# A nanobody against the Toprim domain of RecR

A methionine projects from a helix of the target, the Toprim domain of recombination protein RecR from Flavobacterium johnsoniae. Together with an aspartate, neighbouring aromatic residues and a nearby stretch rich in proline and glycine, it forms the site for a 121-residue nanobody. All structures and binding effects described here are computed, and however plausible, none has been measured.

Target sequence: QTICVVEDIRDVMAIENTGQYKGIYHVLGGKISPIEGVGPSQLNISSLVEKVKSGKVVEIIFALSSTMEGDTTNFYIYKQIAESEIIISTIARGIS

Starting nanobody: EVQLVESGGGLVQPGGSLTLSCAASGFTSSPDIYAWYRQAPGKKRELVAGIITDGTKRYADSVKGRFTISRDNAKNSVYLQMNSLRAEDTAVYYCAALVFDEERGEFYVYWGQGTLVTVSS

A model of the two together, with the target as the first chain:
């Protein structure tokens, strides 16, 4: 099973419009943001980690924004799943 | 007790340079991420630059090419070199540190008190 990890439902729509991804999505509901007071517990991160640790996921594709907050979110998730035997890759998102 | 102490702010002319420092103390382990934020009068606080332990650095578009973030893990310090300063860079600059708590699976965010940078002729 391949899961594409995105911040927002609008990212799902954008990726679907390319027609190039056929897997399922995991929508985090935002990104870690010190200014907005958004930490990991306010995002759908624990459920993603549970999916990965269940052993049914073979690949995670990160499609998060190319910002410090996106990188922070990516780093946090990576630390939670780094010991899992899965393929981790990143899509370059054109945010500009 | 965790503390972040900023220093290096001051009054500088347009085109000038300043180096901001942030000394971190009281952490049981080095912060995973350091960032500099700034808040100008009447504006929202905004990210200026950030650095992750894996070496990744990110900059706001408005400072890219003029500001450089760096860290010294041995001194538990982070620096912001600010060159070619402009009037719009006038703000209180805040150091932030993000620490990953592996036992709880959470990032904790710590803020410094801020240091004022005024760019004026």
């Amino acid at each position: 099973q391949t899961i594409c990890v995105v911040e927002d439902i609008r990212d799902v729509m954008a990726i679907e419009n390319t027609g190039q991804y056929k897997g399922i999505y995991h929508v985090l509901g935002g990104k870690i943001s010190p200014i907005e007071g958004v930490g990991p517990s306010q995002l759908n991160i624990s459920s993603l980690v549970e999916k990965v640790k269940s052993g049914k996921v073979v690949e995670i594709i990160f499609a998060l924004s190319s910002t410090m907050e996106g990188d922070t979110t990516n780093f946090y998730i990576y630390k939670q799943i780094a010991e899992s035997e899965i393929i981790i890759s990143t899509i370059a998102r054109g945010i500009s | 007790e965790v503390q972040l102490v900023e220093s290096g702010g001051g009054l500088v002319q347009p085109g000038g340079s300043l180096t901001l420092s942030c000394a971190a103390s009281g952490f049981t382990s080095s912060p995973d991420i350091y960032a500099w934020y700034r808040q100008a009068p009447g504006k929202k606080r905004e990210l200026v630059a950030g650095i992750i332990t894996d070496g990744t650095k990110r900059y706001a578009d408005s400072v890219k090419g003029r500001f450089t973030i760096s860290r010294d893990n041995a001194k538990n310090s982070v620096y912001l070199q600010m060159n070619s300063l402009r009037a719009e860079d006038t703000a209180v600059y805040y150091c932030a540190a993000l620490v990953f708590d592996e036992e709880r699976g959470e990032f904790y965010v710590y803020w410094g008190q801020g240091t004022l940078v005024t760019v004026s002729s």

Numbering runs sequentially along each chain, without an antibody scheme. Each variant mutates the baseline, the best design so far, and is compared with it.

## CDR3 and the aromatic helix

The first variant changes Phe100 to Glu in CDR3, replacing a ring that rests against target Tyr76, Lys79 and Gln80. Predicted binding strength is lower than for the baseline. No reliable pose emerges, but a carboxylate is presumably a poor substitute for nonpolar packing.

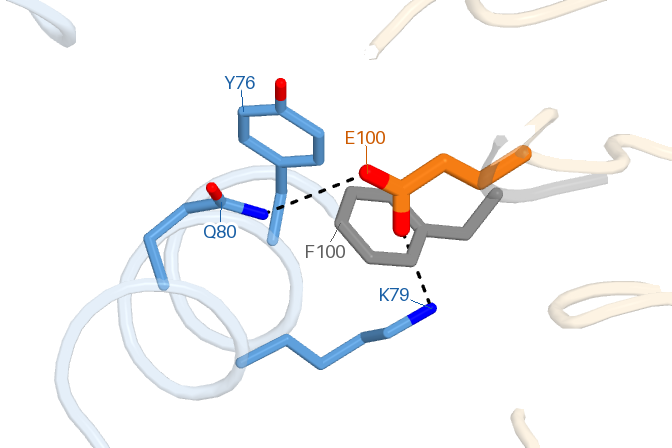
Phe100 to Glu, with the old side chain gray, the new one orange, and target Tyr76, Lys79 and Gln80 blue. Here and below, any dashes link polar atoms that lie close in one sampled model; the description keeps to bonds found in a majority of the models.

Phe100 to His offers the same target residues a smaller, more polar ring. With histidine in place, the binder is predicted to underperform the baseline. Its placement is uncertain, though the result suggests that aromatic character alone is insufficient.

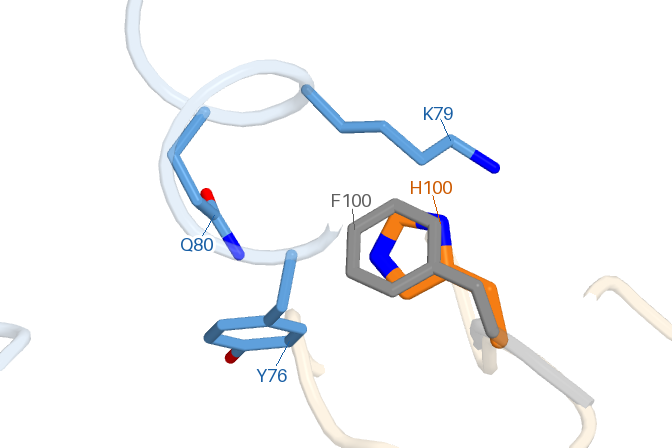
Phe100 to His, overlaid on the baseline pose beside target Tyr76, Lys79 and Gln80.

Gly105 to Met alters a CDR3 residue whose backbone hydrogen-bonds to target Tyr76. The computed verdict is detrimental. There is no dependable structure to inspect; the loop may need glycine's conformational freedom.

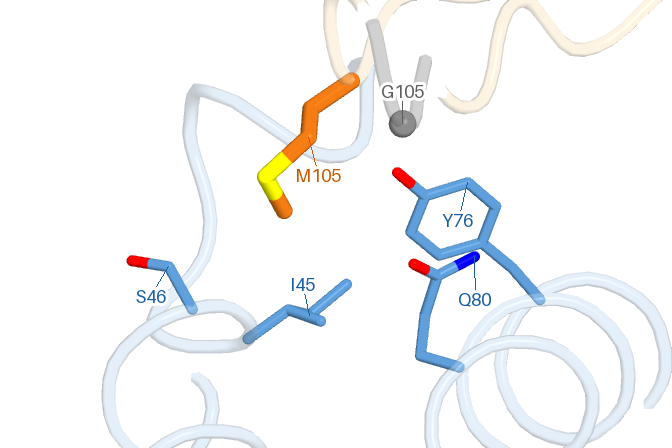
Gly105 to Met, with target Ile45, Ser46, Tyr76 and Gln80.

## Light contacts in CDR2 and CDR3

Gly50 to Phe adds a ring where CDR2 only grazes target Met68. Predicted affinity decreases relative to the baseline. The complex cannot be placed with confidence, so crowding is only a possible explanation.

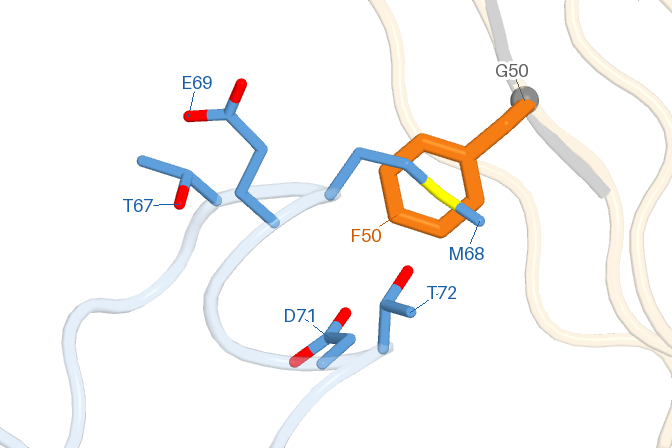
Gly50 to Phe, overlaid on the baseline pose near target Met68, Asp71 and Thr72.

Glu106 to Met removes a CDR3 charge at the fringe of target Pro40, Ser41 and Tyr76. This variant is expected to associate less readily than the baseline. Its pose is unresolved, and the glutamate's faint contacts do not explain the loss.

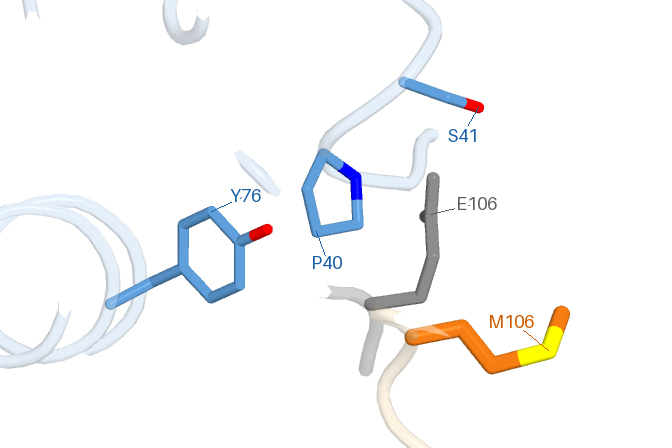
Glu106 to Met, with target Pro40, Ser41 and Tyr76.

## CDR3 between loop and helix

Phe107 to Met replaces a CDR3 ring lying against target Ile32, Phe75 and Tyr76. The predicted consequence for complex formation is a gain, and Met107 enters the baseline. It meets target Pro34 and Gly39 instead, suggesting that a flexible chain suits this stretch. Binder Ile33 gains target Met68, binder Arg58 hydrogen-bonds to the target's Ser66 backbone, and binder Phe100 trades target Gln80 for Ile32. The bond from binder Gly105 to target Tyr76 disappears.

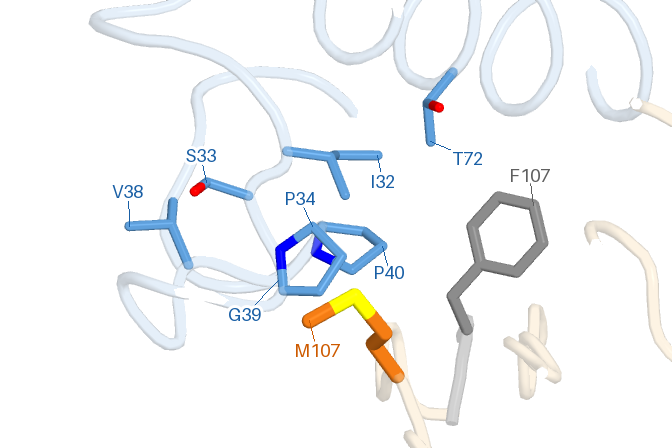
Phe107 to Met, with target Ile32, Pro34, Gly39 and Pro40.

Glu102 to Phe replaces a CDR3 residue that touches target Lys79 and Gln80 and forms a salt bridge with the lysine. Predicted binding strength is far higher than for the baseline, so Phe102 is carried forward. Its ring lies against target Tyr76 and Lys79, its backbone hydrogen-bonds to Gln80, and binder Phe100 gains target Phe75. Nonpolar burial probably outweighs the lost polar contacts, which also include binder Asp32's salt bridge to target Lys79 and a backbone hydrogen bond from binder Gly105 to target Ser41.

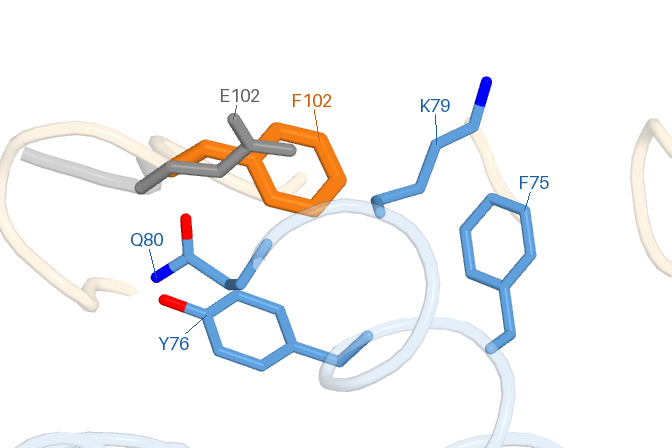
Glu102 to Phe, with target Phe75, Tyr76, Lys79 and Gln80.

Phe100 to Gln removes a ring now surrounded by target Ile32, Pro40, Thr72, Phe75 and Tyr76. With glutamine in place, the binder is predicted to fall far short of the baseline. No trustworthy pose results, but an amide seems ill suited to this largely nonpolar pocket.

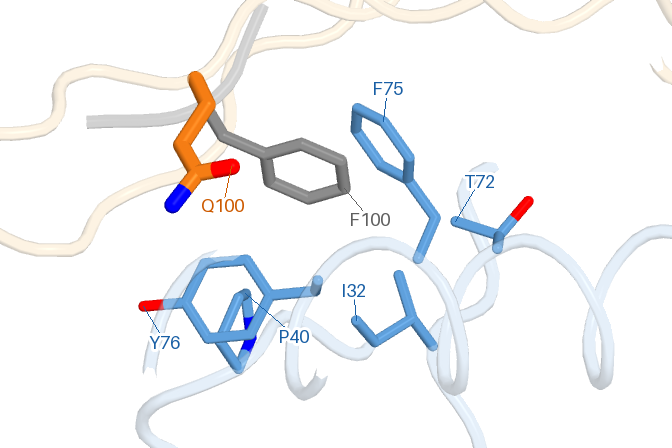
Phe100 to Gln, overlaid on the baseline pose among target Ile32, Pro40, Phe75 and Tyr76.

Phe100 to Trp presents that pocket with a larger aromatic group. The computed verdict is strongly detrimental. The binding geometry is uncertain; the indole may simply be too big.

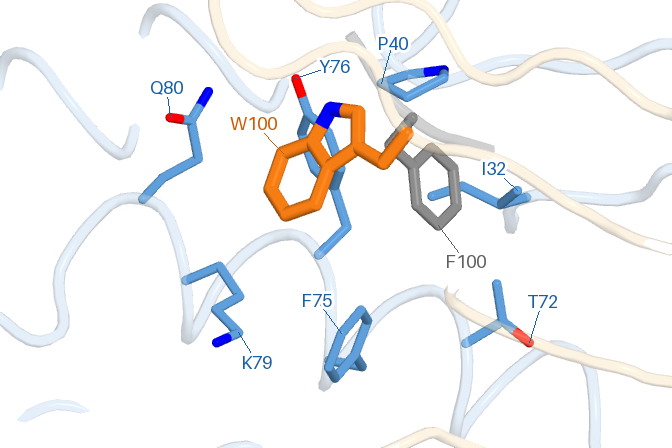
Phe100 to Trp, overlaid on the baseline pose among target Ile32, Phe75, Tyr76 and Lys79.

Met107 to Tyr restores a ring where the baseline's methionine now rests on target Gly39. Predicted affinity drops sharply relative to the baseline. Tyrosine reaches target Ile32, Pro34, Gly39 and Pro40 and hydrogen-bonds to the Val38 backbone. However, binder Phe100 loses target Ile32 and Pro40, and binder Arg58 loses its bond to target Ser66. A ring at 107 plausibly competes with Phe100 for space, which would also fit methionine's advantage over phenylalanine.

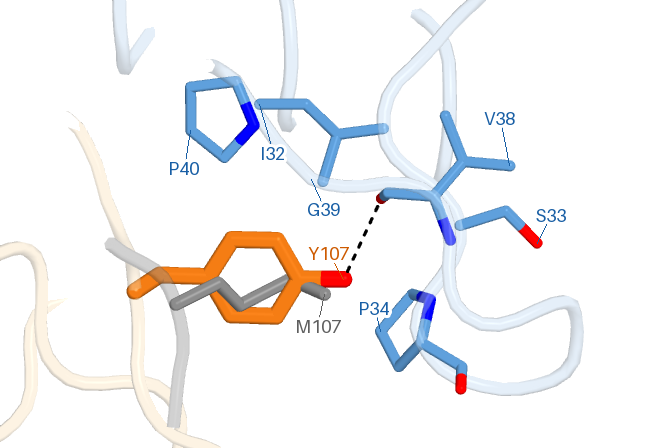
Met107 to Tyr, with target Ile32, Pro34, Val38, Gly39 and Pro40.

Phe100 to Lys puts a positive charge in place of the ring between target Ile32 and the aromatic helix. The variant is expected to associate far less readily than the baseline. Without a credible pose, the cost of burying a charge remains a likely but unconfirmed cause.

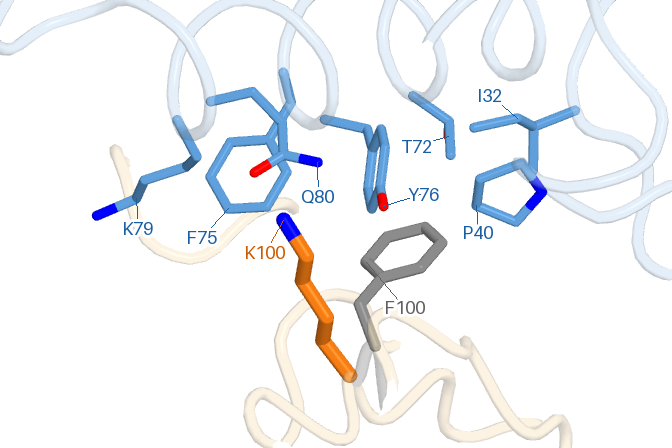
Phe100 to Lys, overlaid on the baseline pose among target Ile32, Phe75, Tyr76 and Lys79.

## CDR2 and the base of CDR3

Arg58 to Tyr changes a CDR2 residue that lies along target Ser66, Thr67 and Met68, hydrogen-bonds to the Ser66 backbone and forms a salt bridge with Asp71. The predicted consequence for complex formation is a large loss. Tyrosine retains only the packing against target Thr67 and Met68, suggesting that arginine's charge and hydrogen bonding matter here.

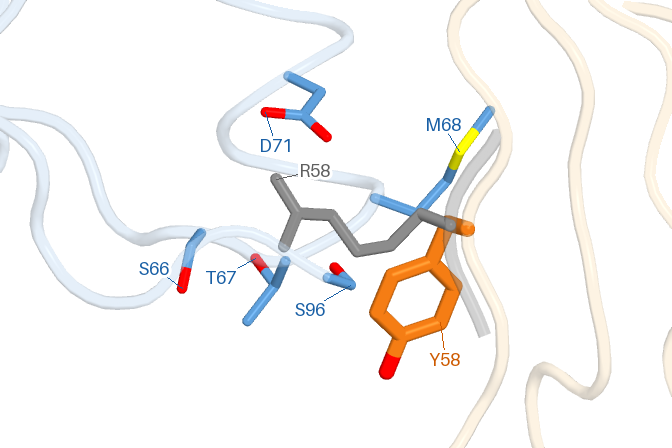
Arg58 to Tyr, with target Ser66, Thr67, Met68 and Asp71.

Gly50 to Ile introduces a branched side chain where glycine scarcely reaches target Met68. Predicted binding strength is lower than for the baseline. Isoleucine contacts Met68, but binder Ile33 and Ile52 both lose it, and binder Arg58 loses its bond to target Ser66. Although binder Met107 gains target Pro34, the added bulk seems to displace more useful contacts.

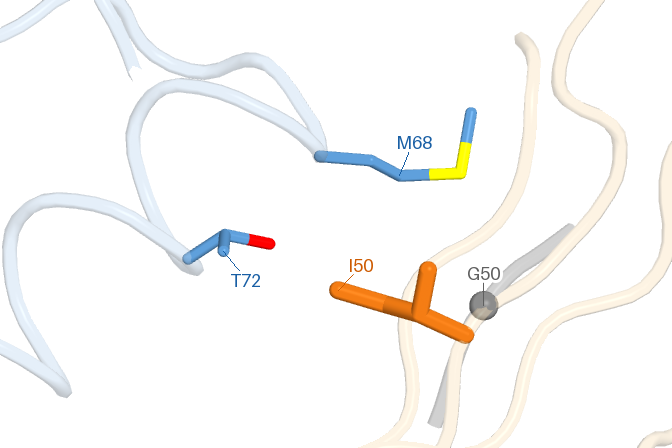
Gly50 to Ile, with target Met68 and Thr72.

Leu98 to Val shortens a CDR3 side chain that sits against target Pro34. With valine in place, the binder is predicted to outbind the baseline, and the mutation is kept. Valine still touches Pro34, while binder Met107 gains target Pro34 and Gly37 and framework Trp111 loses target Ile35. The smaller residue may let the methionine settle closer to the target loop.

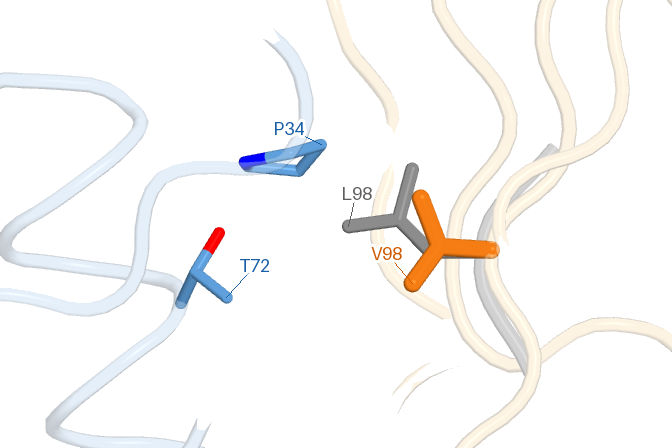
Leu98 to Val, with target Pro34 and Thr72.

Gly50 to Leu places another aliphatic chain at the glancing contact with target Met68. The computed verdict is strongly detrimental. Leucine meets Met68, binder Arg58 adds packing against target Asp71, and binder Trp111 regains target Ile35. Yet binder Ile33 and Ile52 lose Met68, and Ile52 also loses Asp71. Crowding would account for all the substitutions at this position.

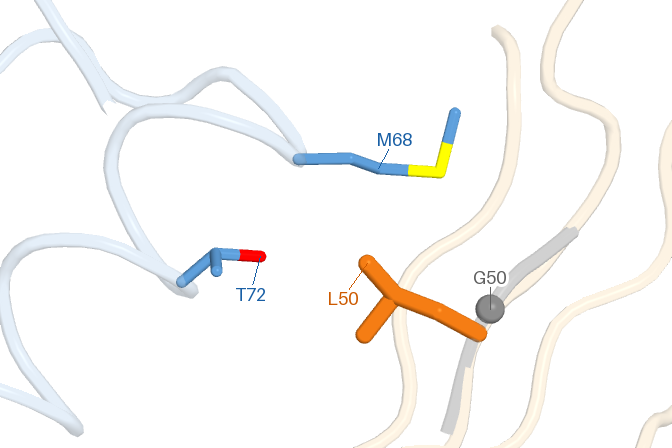
Gly50 to Leu, with target Met68 and Thr72.

## CDR3 and CDR1 around target Thr72

Phe100 to Ile substitutes a branched hydrocarbon for the ring contacting target Ile32, Pro40, Thr72, Phe75 and Tyr76. Predicted affinity decreases greatly relative to the baseline. Isoleucine keeps only Tyr76, although binder Phe102 gains target Phe75 and a backbone hydrogen bond to Tyr76. Hydrophobicity apparently cannot replace the ring's shape and reach.

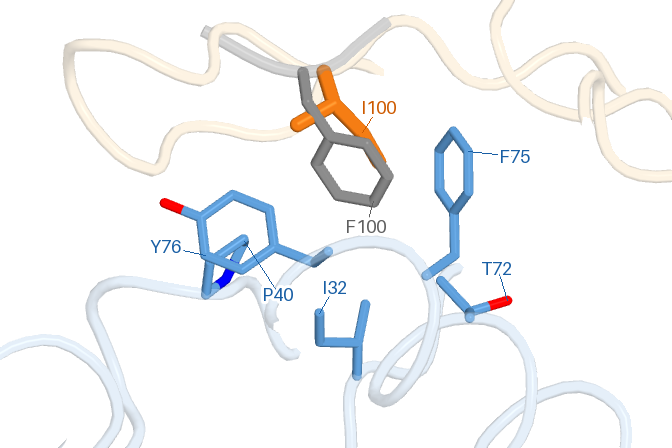
Phe100 to Ile, with target Ile32, Pro40, Thr72, Phe75 and Tyr76.

Ile33 to Val trims a CDR1 residue resting on target Met68 and Thr72. The variant is expected to associate about as readily as the baseline, which retains isoleucine. Valine only brushes both residues, so this packing probably contributes little.

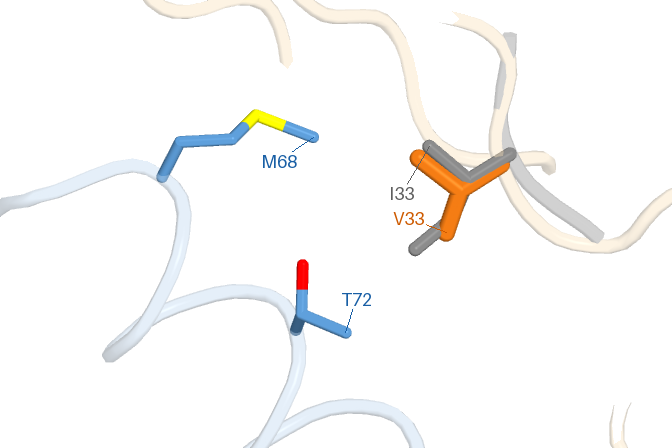
Ile33 to Val, with target Met68 and Thr72.

Phe100 to Glu recurs on the present baseline, where the ring spans the pocket from target Ile32 to Tyr76. The predicted consequence for complex formation is a large loss. No reliable pose is available, but an acid presumably pays heavily for leaving water in such nonpolar surroundings.

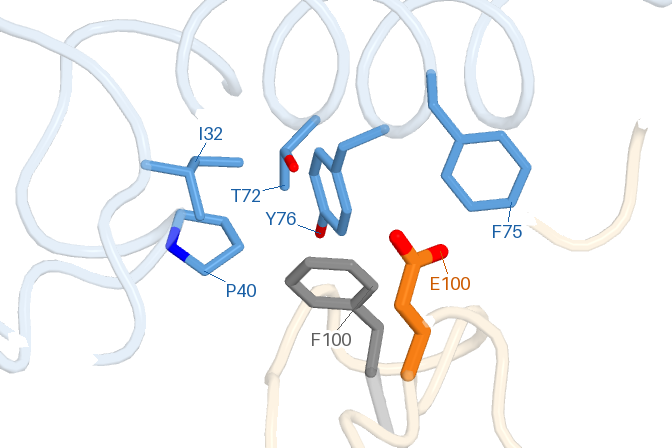
Phe100 to Glu, overlaid on the baseline pose among target Ile32, Pro40, Phe75 and Tyr76.

## The interface as a whole

The best design combines Leu98 to Val, Glu102 to Phe and Phe107 to Met. It is predicted to bind far better than the start, with a confidently modelled interface.

Final nanobody: EVQLVESGGGLVQPGGSLTLSCAASGFTSSPDIYAWYRQAPGKKRELVAGIITDGTKRYADSVKGRFTISRDNAKNSVYLQMNSLRAEDTAVYYCAAVVFDFERGEMYVYWGQGTLVTVSS

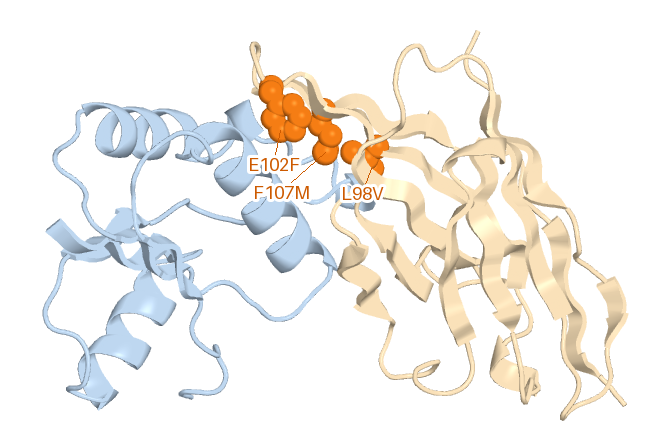
The final complex, with the target pale blue, the binder pale orange and the mutated side chains as orange spheres.

The predictions favor a binder whose CDR3 carries phenylalanine at 100, filling the pocket between target Ile32, Pro40 and the aromatic helix, and another at 102, against target Tyr76 and Lys79. Near target Pro34, they prefer flexible methionine at binder position 107 and compact valine at 98. In CDR2 they favor Arg58, paired with target Asp71 and the Ser66 backbone, and Gly50, which seems to leave room for target Met68. Binder position 33 accepts either isoleucine or valine.

They disfavor charged, polar, larger or aliphatic replacements for binder Phe100, rings at 107, bulk at 50, and methionine in place of Gly105 or Glu106. New contacts appear to be a poor bargain when they push neighbouring binder residues off the target.